# Design review: a minibinder against a Sphingomonas globin

This site asks a binder to cover greasy helical surface, reach into a pocket lined with aromatic and aliphatic side chains, and accommodate both acids and arginines around the edge. The target is a globin domain-containing protein from Sphingomonas, and the binder has 68 residues, arranged as three helices and a C-terminal tail.

Target sequence: MNVSAEQAELIADSHARFSRMAEDYAALFYHRLFDRHPFARSLFPDDMTRQVIVFRASIDALVEAIDDLPSLRPTLADLARRHVQYGVKPHHYPQVGTVLIDTFDEMSPGGFPAETRAAWEALYADVARIMLAAAYPPA

Starting binder: DDLFELFDRLIESAKSEDELFVIKELYKEYIEVTSSGDRSRRRRFLRTFFEVIVQLAFDDGGRFILIF

In silico complex, binder last:
Amino acid sequence: MNVSAEQAELIADSHARFSRMAEDYAALFYHRLFDRHPFARSLFPDDMTRQVIVFRASIDALVEAIDDLPSLRPTLADLARRHVQYGVKPHHYPQVGTVLIDTFDEMSPGGFPAETRAAWEALYADVARIMLAAAYPPA
Amino acid sequence: DDLFELFDRLIESAKSEDELFVIKELYKEYIEVTSSGDRSRRRRFLRTFFEVIVQLAFDDGGRFILIF
């Protein structure tokens, strides 16, 4: 994994801060995702209430388990393979990552320091690498 | 820092007695893991929790996209 112990602390600290904000970061993420990438809306149910809760739970769990991310690989691999059936393509992964990290950055008072943003980018890159390798294996 | 508020939301979101039972069993385990300080038990809990969360999304019959 590319996330260092120092980066894990930056992630945990920033996650705690934006998680205490009145706006639910998962709800804001989906609002921004659909605004910036309208094509994505058709991949999700009409009622987003449960999707927001489940997404929030997934992110909270990933942050809590950051020191043991390899144990989540089988679940992430299965999730990635299902995404192919929904029409998700490799180029969607960086688009989602950018929206997600921008959301966290913009919710945080004063924004992310460069080191904190780099830590989230490293975590996203690790997760995306696992998922992309499972979904689009070499021929 | 903790999953207690999240469990309240998951319980409220349950769509069947089977889902509610699974969520409540996870909640009981989370309480025990948190009070024990056992790192191995915590790691196993978080893996199981993540697996269940992903499965709840699929069981809703909706299209679930989770990138991260």
């Amino acid at each position: 994994m590319n996330v260092s112990a120092e980066q894990a602390e930056l992630i945990a600290d920033s996650h705690a801060r934006f998680s205490r904000m009145a706006e639910d970061y998962a709800a804001l993420f989906y609002h921004r995702l659909f605004d910036r990438h309208p094509f994505a809306r058709s991949l999700f149910p009409d009622d987003m209430t449960r999707q927001v809760i489940v997404f929030r739970a997934s992110i909270d769990a990933l942050v809590e388990a950051i020191d043991d991310l390899p144990s989540l690989r089988p679940t992430l691999a299965d999730l990635a393979r299902r995404h192919v059936q929904y029409g998700v393509k490799p180029h969607h992964y960086p688009q989602v990552g950018t929206v997600l990290i921008d959301t966290f950055d913009e919710m945080s008072p004063g924004g992310f320091p460069a080191e904190t943003r780099a830590a989230w980018e490293a975590l996203y890159a690790d997760v995306a690498r696992i998922m992309l390798a499972a979904a689009y294996p070499p021929a | 820092d903790d999953l207690f508020e999240l469990f309240d939301r998951l319980i409220e979101s349950a769509k069947s007695e089977d889902e509610l039972f699974v969520i409540k069993e996870l909640y009981k385990e989370y309480i025990e893991v948190t009070s024990s300080g056992d790192r191995s038990r915590r790691r196993r809990f978080l893996r199981t929790f993540f697996e269940v969360i992903v499965q709840l999304a699929f069981d809703d019959g909706g299209r679930f996209i989770l990138i991260f």

Every structure and binding outcome here is a computed prediction, and none has been measured. Each step applies edits to the template, meaning the best design so far. Edits always refer to the binder.

## The tail and helix 3

Step 1. For the F64H/I65T/F68Y variant, predicted affinity stays about level with the start, which remains the template. Binder F64 lies against target V54 and L79, whereas histidine only grazes its neighbors. Position 65 exchanges a backbone hydrogen bond to target Y30 and contact with H83 for contact with Q51. Position 68 leaves target I59 and sits loosely near V88 and V96. The tail seems able to rearrange at little cost.

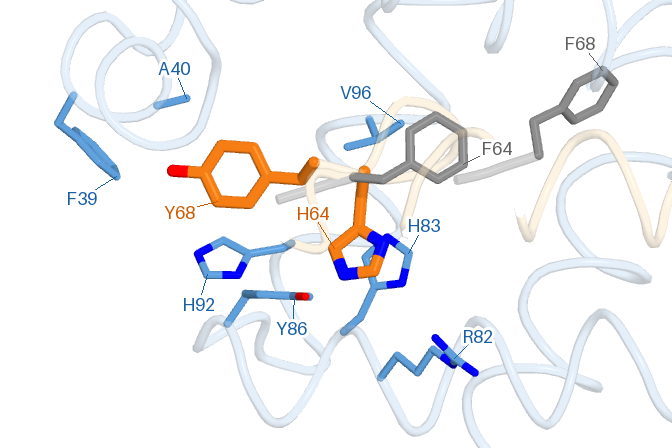
F68Y and F64H near target H83, Y86 and V96, with the old binder laid onto the new pose, old side chains in gray, new ones in orange and target residues in blue. Dashes in these pictures mark polar contacts in a single prediction; a bond that most other predictions lack is treated as absent in the text.

Step 2. E51N/F64Y/I65K is expected to leave affinity roughly intact, and the template stands. The new asparagine hydrogen-bonds to target T75, which the glutamate simply rests against. In the tail, the tyrosine moves to target F44, and the lysine leaves target Y30 and H83 for Y86. Again the tail changes partners without a net gain.

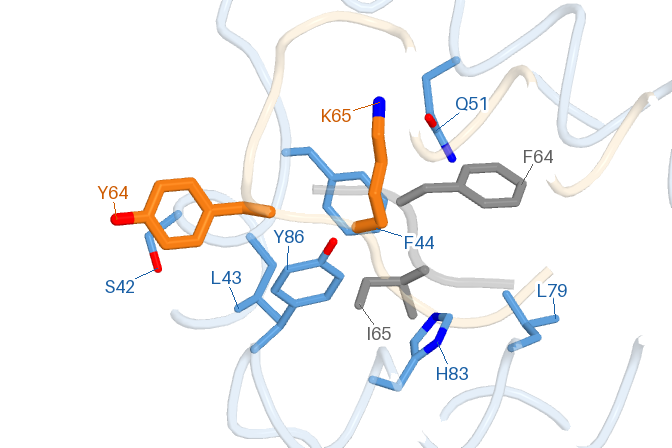
I65K and F64Y among target F44, H83 and Y86.

Step 3. With R43E/F64A in place, the binder is predicted to hold the target more loosely, so the edits are dropped. Binder R43 forms a salt bridge with target D67. Glutamate loses it and brings a negative charge close to target D68, a plausible source of repulsion. The alanine touches target Y86 in place of V54 and L79, and may share the cost.

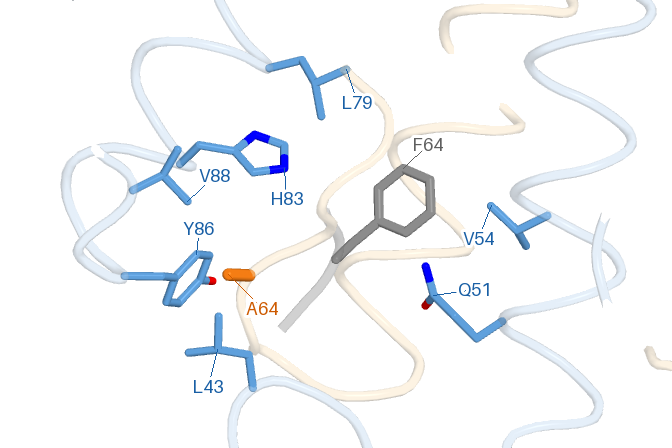
F64A beside target V54, L79 and Y86.

## Helix 1 and the pocket

Step 4. I'd call L6F/L10F a predicted loser, and it is not kept. The two leucines rest on target A57 and I53, respectively. The rings reach further, with binder F6 adding target I53 and binder F10 adding target R50 and V54. Meanwhile binder I53 loses target V54, and binder L56 loses its backbone hydrogen bond to target R50. Extra bulk on helix 1 may crowd out helix 3.

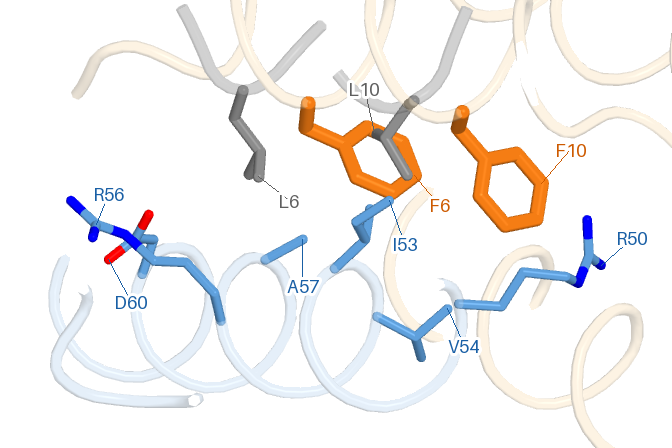
L6F and L10F against target R50, I53, V54 and A57.

Step 5. The modelled effect of L6I/I65F on binding is positive, and this variant becomes the template. Isoleucine at position 6 keeps target A57 and adds R56, whose long side chain offers some nonpolar surface. Phenylalanine at 65 gives up the backbone hydrogen bond to target Y30 and only brushes F44, Q51, F55 and H83. A ring may suit these largely aromatic surroundings, but such light contacts do not clearly explain the gain, and neither edit is tested alone.

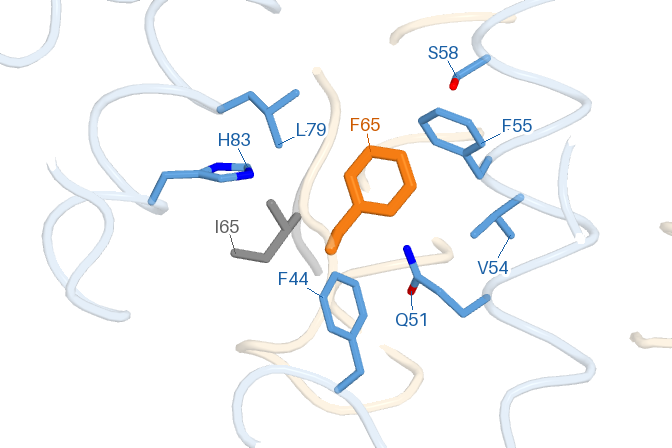
I65F among target F44, Q51, F55 and H83.

## Along helix 3 and into the tail

Step 6. For R42Y/F58R/F64L, computed affinity stays about level, and the template is unchanged. Tyrosine replaces the salt bridge to target E64 with a hydrogen bond. Arginine at 58 loses target L79 and sits near the like charge of target R82. The leucine moves from target F44 and P45 to Q51, with a backbone hydrogen bond to H83. That bond and a new salt bridge from binder D60 to target R50 may offset the losses.

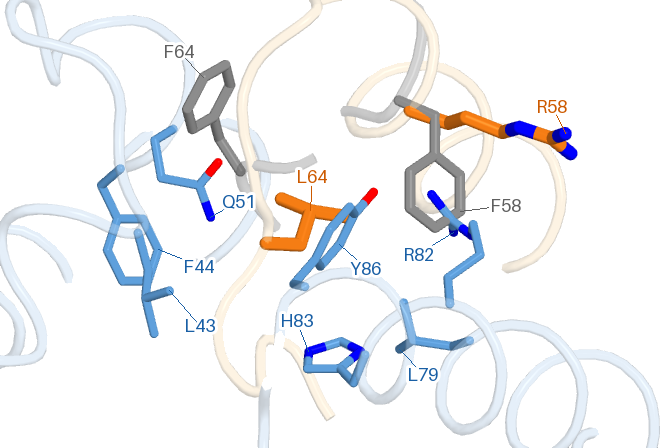
F64L and F58R near target Q51, L79, R82 and H83.

Step 7. I53V/L66P is expected to leave affinity much as it is, and is not adopted. The smaller valine still reaches target V54, A57 and S58. Proline, which has no amide hydrogen, loses the backbone hydrogen bond that binder L66 makes to target Y30 in this template, and sits loosely in the pocket. New backbone hydrogen bonds, from binder A57 to target Q51 and binder R63 to target L43, perhaps compensate.

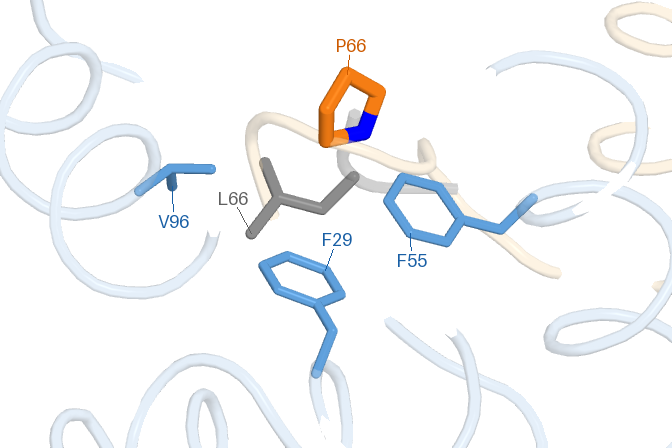
L66P near target F29, F55 and V96, with the old binder laid onto the new pose.

Step 8. Once L10I/R43W/F64L is introduced, the modelled binder grips more loosely, and the template stays. Position 10 weakens its contact with target I53 and A57, and position 64 is left with glancing contacts. Tryptophan lies against target A65 and D68 but cannot replace the salt bridge to D67. Binder R47 also loses target S71 and L72, and binder V54 loses target T75, suggesting that helix 3 is less well seated.

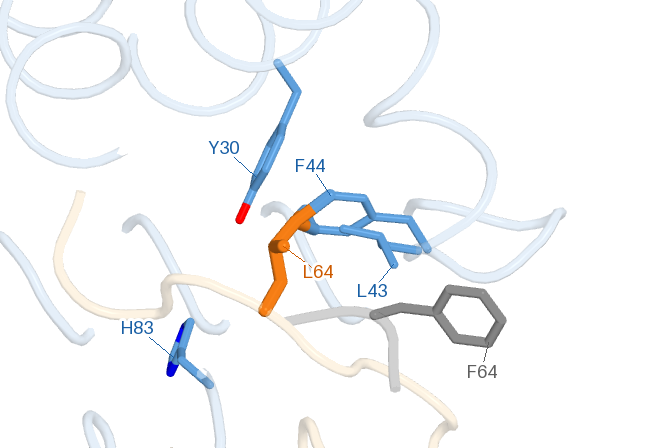
F64L near target L43, F44 and H83, with the old binder overlaid on the new pose.

## The charged rim and the hydrophobic center

Step 9. I'd call L3I/E19R/A57S a predicted loser by a wide margin, and it is discarded. In the template, binder L3 touches target D60, binder E19 pairs with target R50, and binder A57 rests on target V54. The variant cannot be placed reliably on the target, so there are no new contacts to read. Reversing the charge opposite target R50 is a reasonable suspect, though unproven.

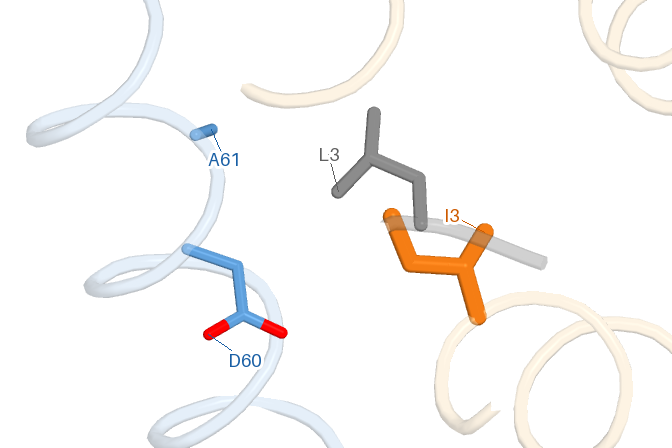
L3I with target D60 and A61.

Step 10. The predicted effect of R43T/F58K is negative, and neither edit is kept. Threonine loses the salt bridge to target D67 and scarcely reaches D68. Lysine gives up target L79 and approaches the positive R82. Arginine at 58 does the same in step 6 without a net penalty, which points tentatively to position 43.

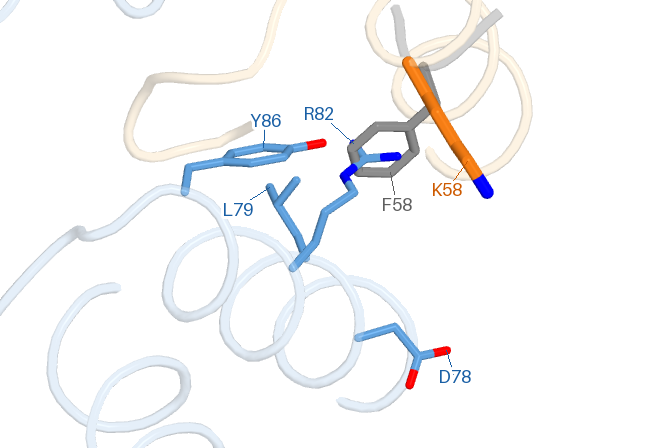
F58K beside target D78, L79 and R82.

Step 11. For F50T/I67Q, predicted affinity falls, so the template holds. Binder F50 spans target S58, L72, T75 and L76, while threonine reaches only T75. Glutamine at 67 leaves target F55 and L79 for faint contact with V88 and H92. Elsewhere, the salt bridge from binder R43 shifts from target D67 to D68, and binder I53 loses target V54. Both edits remove hydrophobic contact, which probably accounts for the decline.

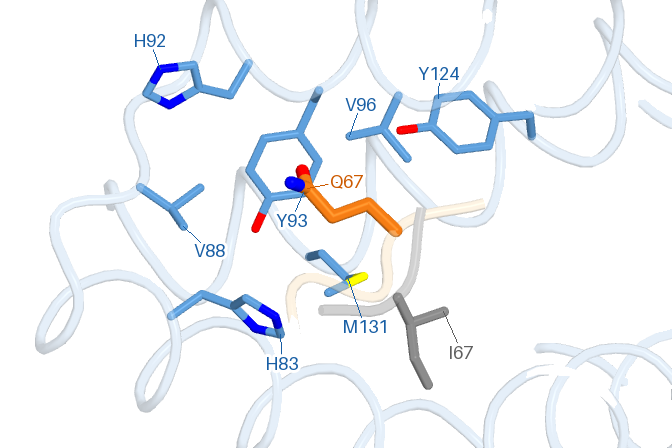
I67Q near target H83, V88, H92 and V96.

Step 12. R9I/E19D is expected to lower affinity and is set aside. Binder R9 pairs with target D24, despite the nearby positive charge of target R56. Isoleucine loses that bridge and settles on target R50, I53 and V54. The shorter aspartate at 19 no longer pairs with target R50. Helix 1 appears to slide, as binder L3, I6 and L10 lose target D60, R56 and I53, respectively.

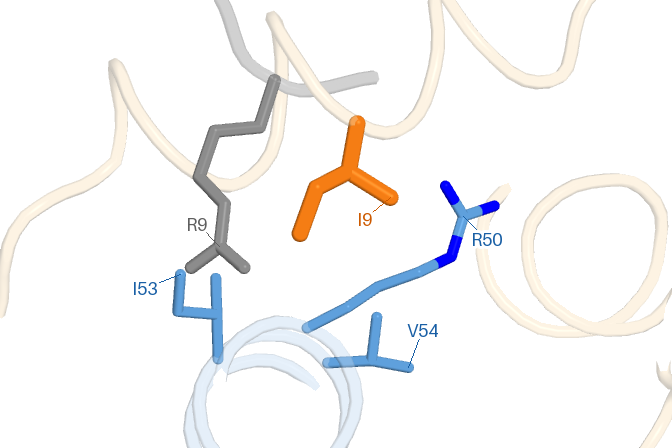
R9I against target R50, I53 and V54, with the old binder laid onto the new pose.

Step 13. With A14V/F50W/R63G, the binder is predicted to bind more loosely, and the template is retained. Position 14 stays marginal. Tryptophan keeps the phenylalanine's partners, adds target A61 and hydrogen-bonds to the backbone of target S58, although binder R47 loses target L72. Glycine trades its predecessor's hold on target Y86 for a backbone hydrogen bond with L43. The contacts do not readily explain the result; crowding at 50 and a floppier tail are both possible.

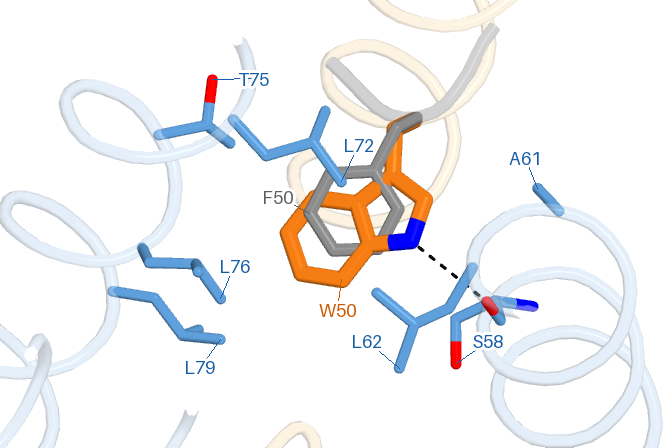
F50W among target S58, A61, L72, T75 and L76.

## The acidic patches and their neighbors

Step 14. I'd call R9L/L56V a loser in the predictions, and it is not carried forward. Leucine behaves like isoleucine in step 12, leaving target D24 for R50, I53 and V54, with the same losses along helix 1. Valine at 56 drops the backbone hydrogen bond to target R50. The repeated shift suggests that a positive charge at position 9 keeps helix 1 in register.

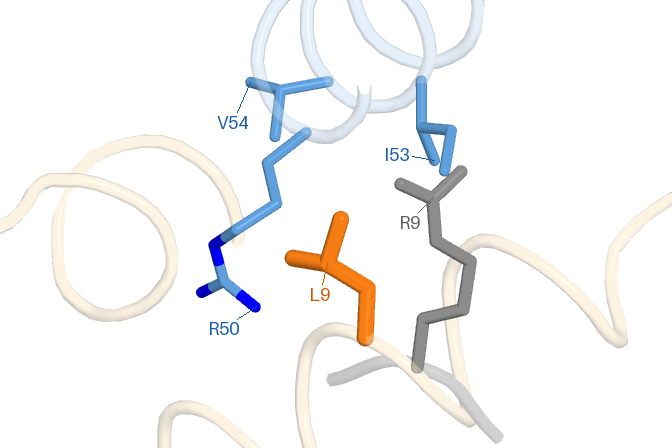
R9L against target R50, I53 and V54, with the old binder overlaid on the new pose.

Step 15. The computed effect of R9K/R43Y on binding is negative, and the template stands. Lysine preserves the arginine's contacts at position 9, including the bridge to target D24. Tyrosine at 43 keeps target D68 but loses D67, and binder V54 comes away from target T75. Position 43 is the likelier cause, though a cost from the lysine cannot be excluded.

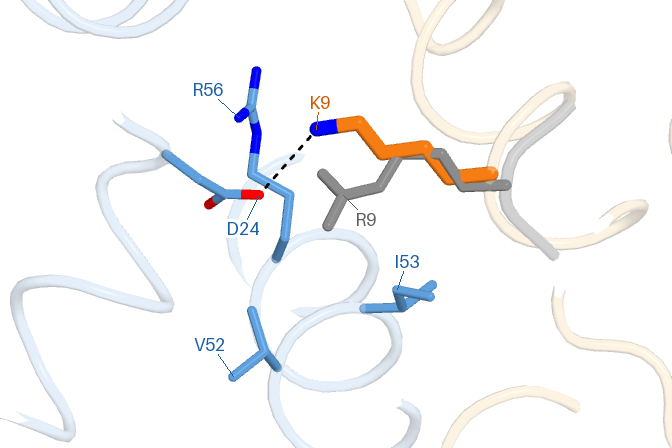
R9K beside target D24, I53 and R56.

Step 16. For D1S/L46G/R47K, predicted affinity rises, and the variant becomes the template. Serine brushes target A16 and R20, where the aspartate has no steady contact, and lysine keeps target S71 and L72. Glycine gives up most of the leucine's contact with target E64 and A65, but the surrounding rings find new partners: binder F45 meets target E64, binder F49 meets target D60, and binder F50 meets target A61 in place of S58. Removing the side chain may let helix 3 settle differently, despite glycine's usual cost in a helix, though no edit is isolated. The gain comes even as binder R43 loses its bridge to target D67 and binder L56 loses its backbone hydrogen bond to target R50.

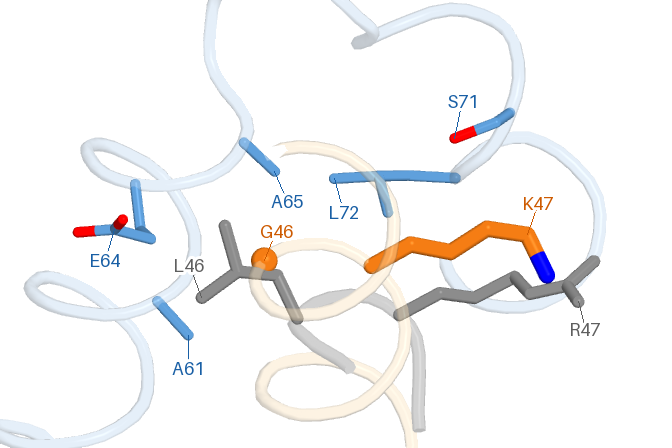
R47K and L46G facing target A61, E64, A65, S71 and L72.

## The whole interface

The best design carries L6I/I65F from step 5 and D1S/L46G/R47K from step 16. It is predicted to bind better than the start, and its interface is modelled with confidence.

Final binder: SDLFEIFDRLIESAKSEDELFVIKELYKEYIEVTSSGDRSRRRRFGKTFFEVIVQLAFDDGGRFFLIF

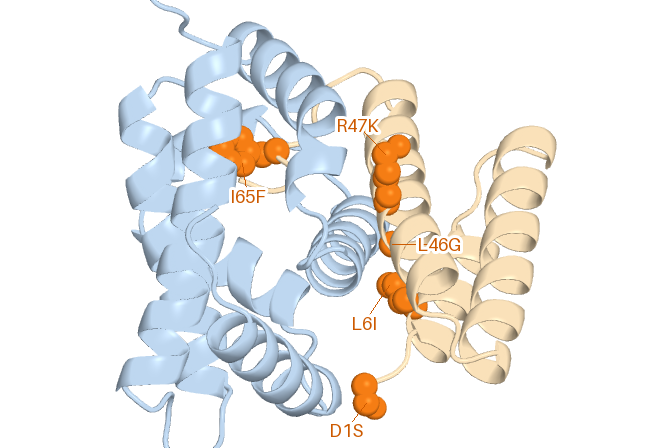
The final complex, with the target in pale blue, the binder in pale orange and side chains that differ from the start as orange spheres.

## What this target wants

Every step combines edits, so preferences at single positions are inferences. The predictions favor a hydrophobic face on helix 3, with binder F49, F50, I53 and V54 covering the target around A57, A61, L72 and L79. Phenylalanine is the safest choice at 50, since variants with threonine or tryptophan both fare worse. Valine appears tolerated at 53, and position 46 needs no large side chain. On helix 1, the predictions favor an aliphatic residue at 6 and leucine at 10.

At the rim, they favor binder R9 opposite target D24, binder E19 opposite target R50, and binder R43 beside target D67 and D68. Every variant replacing that last arginine does worse, yet the best design lacks its salt bridge, so its value may lie in general charge complementarity or shape.

The tail is more forgiving, accepting several side chains at 64 and 65. In the best design, binder F65 meets target F44 and H83, binder L66 meets target F55 and L79, and binder F68 reaches target V96, L100 and Y124.

The predictions argue against paired aromatics at binder positions 6 and 10, hydrophobic residues at 9, a shortened or reversed charge at 19, and polar replacements at 50 and 67 together.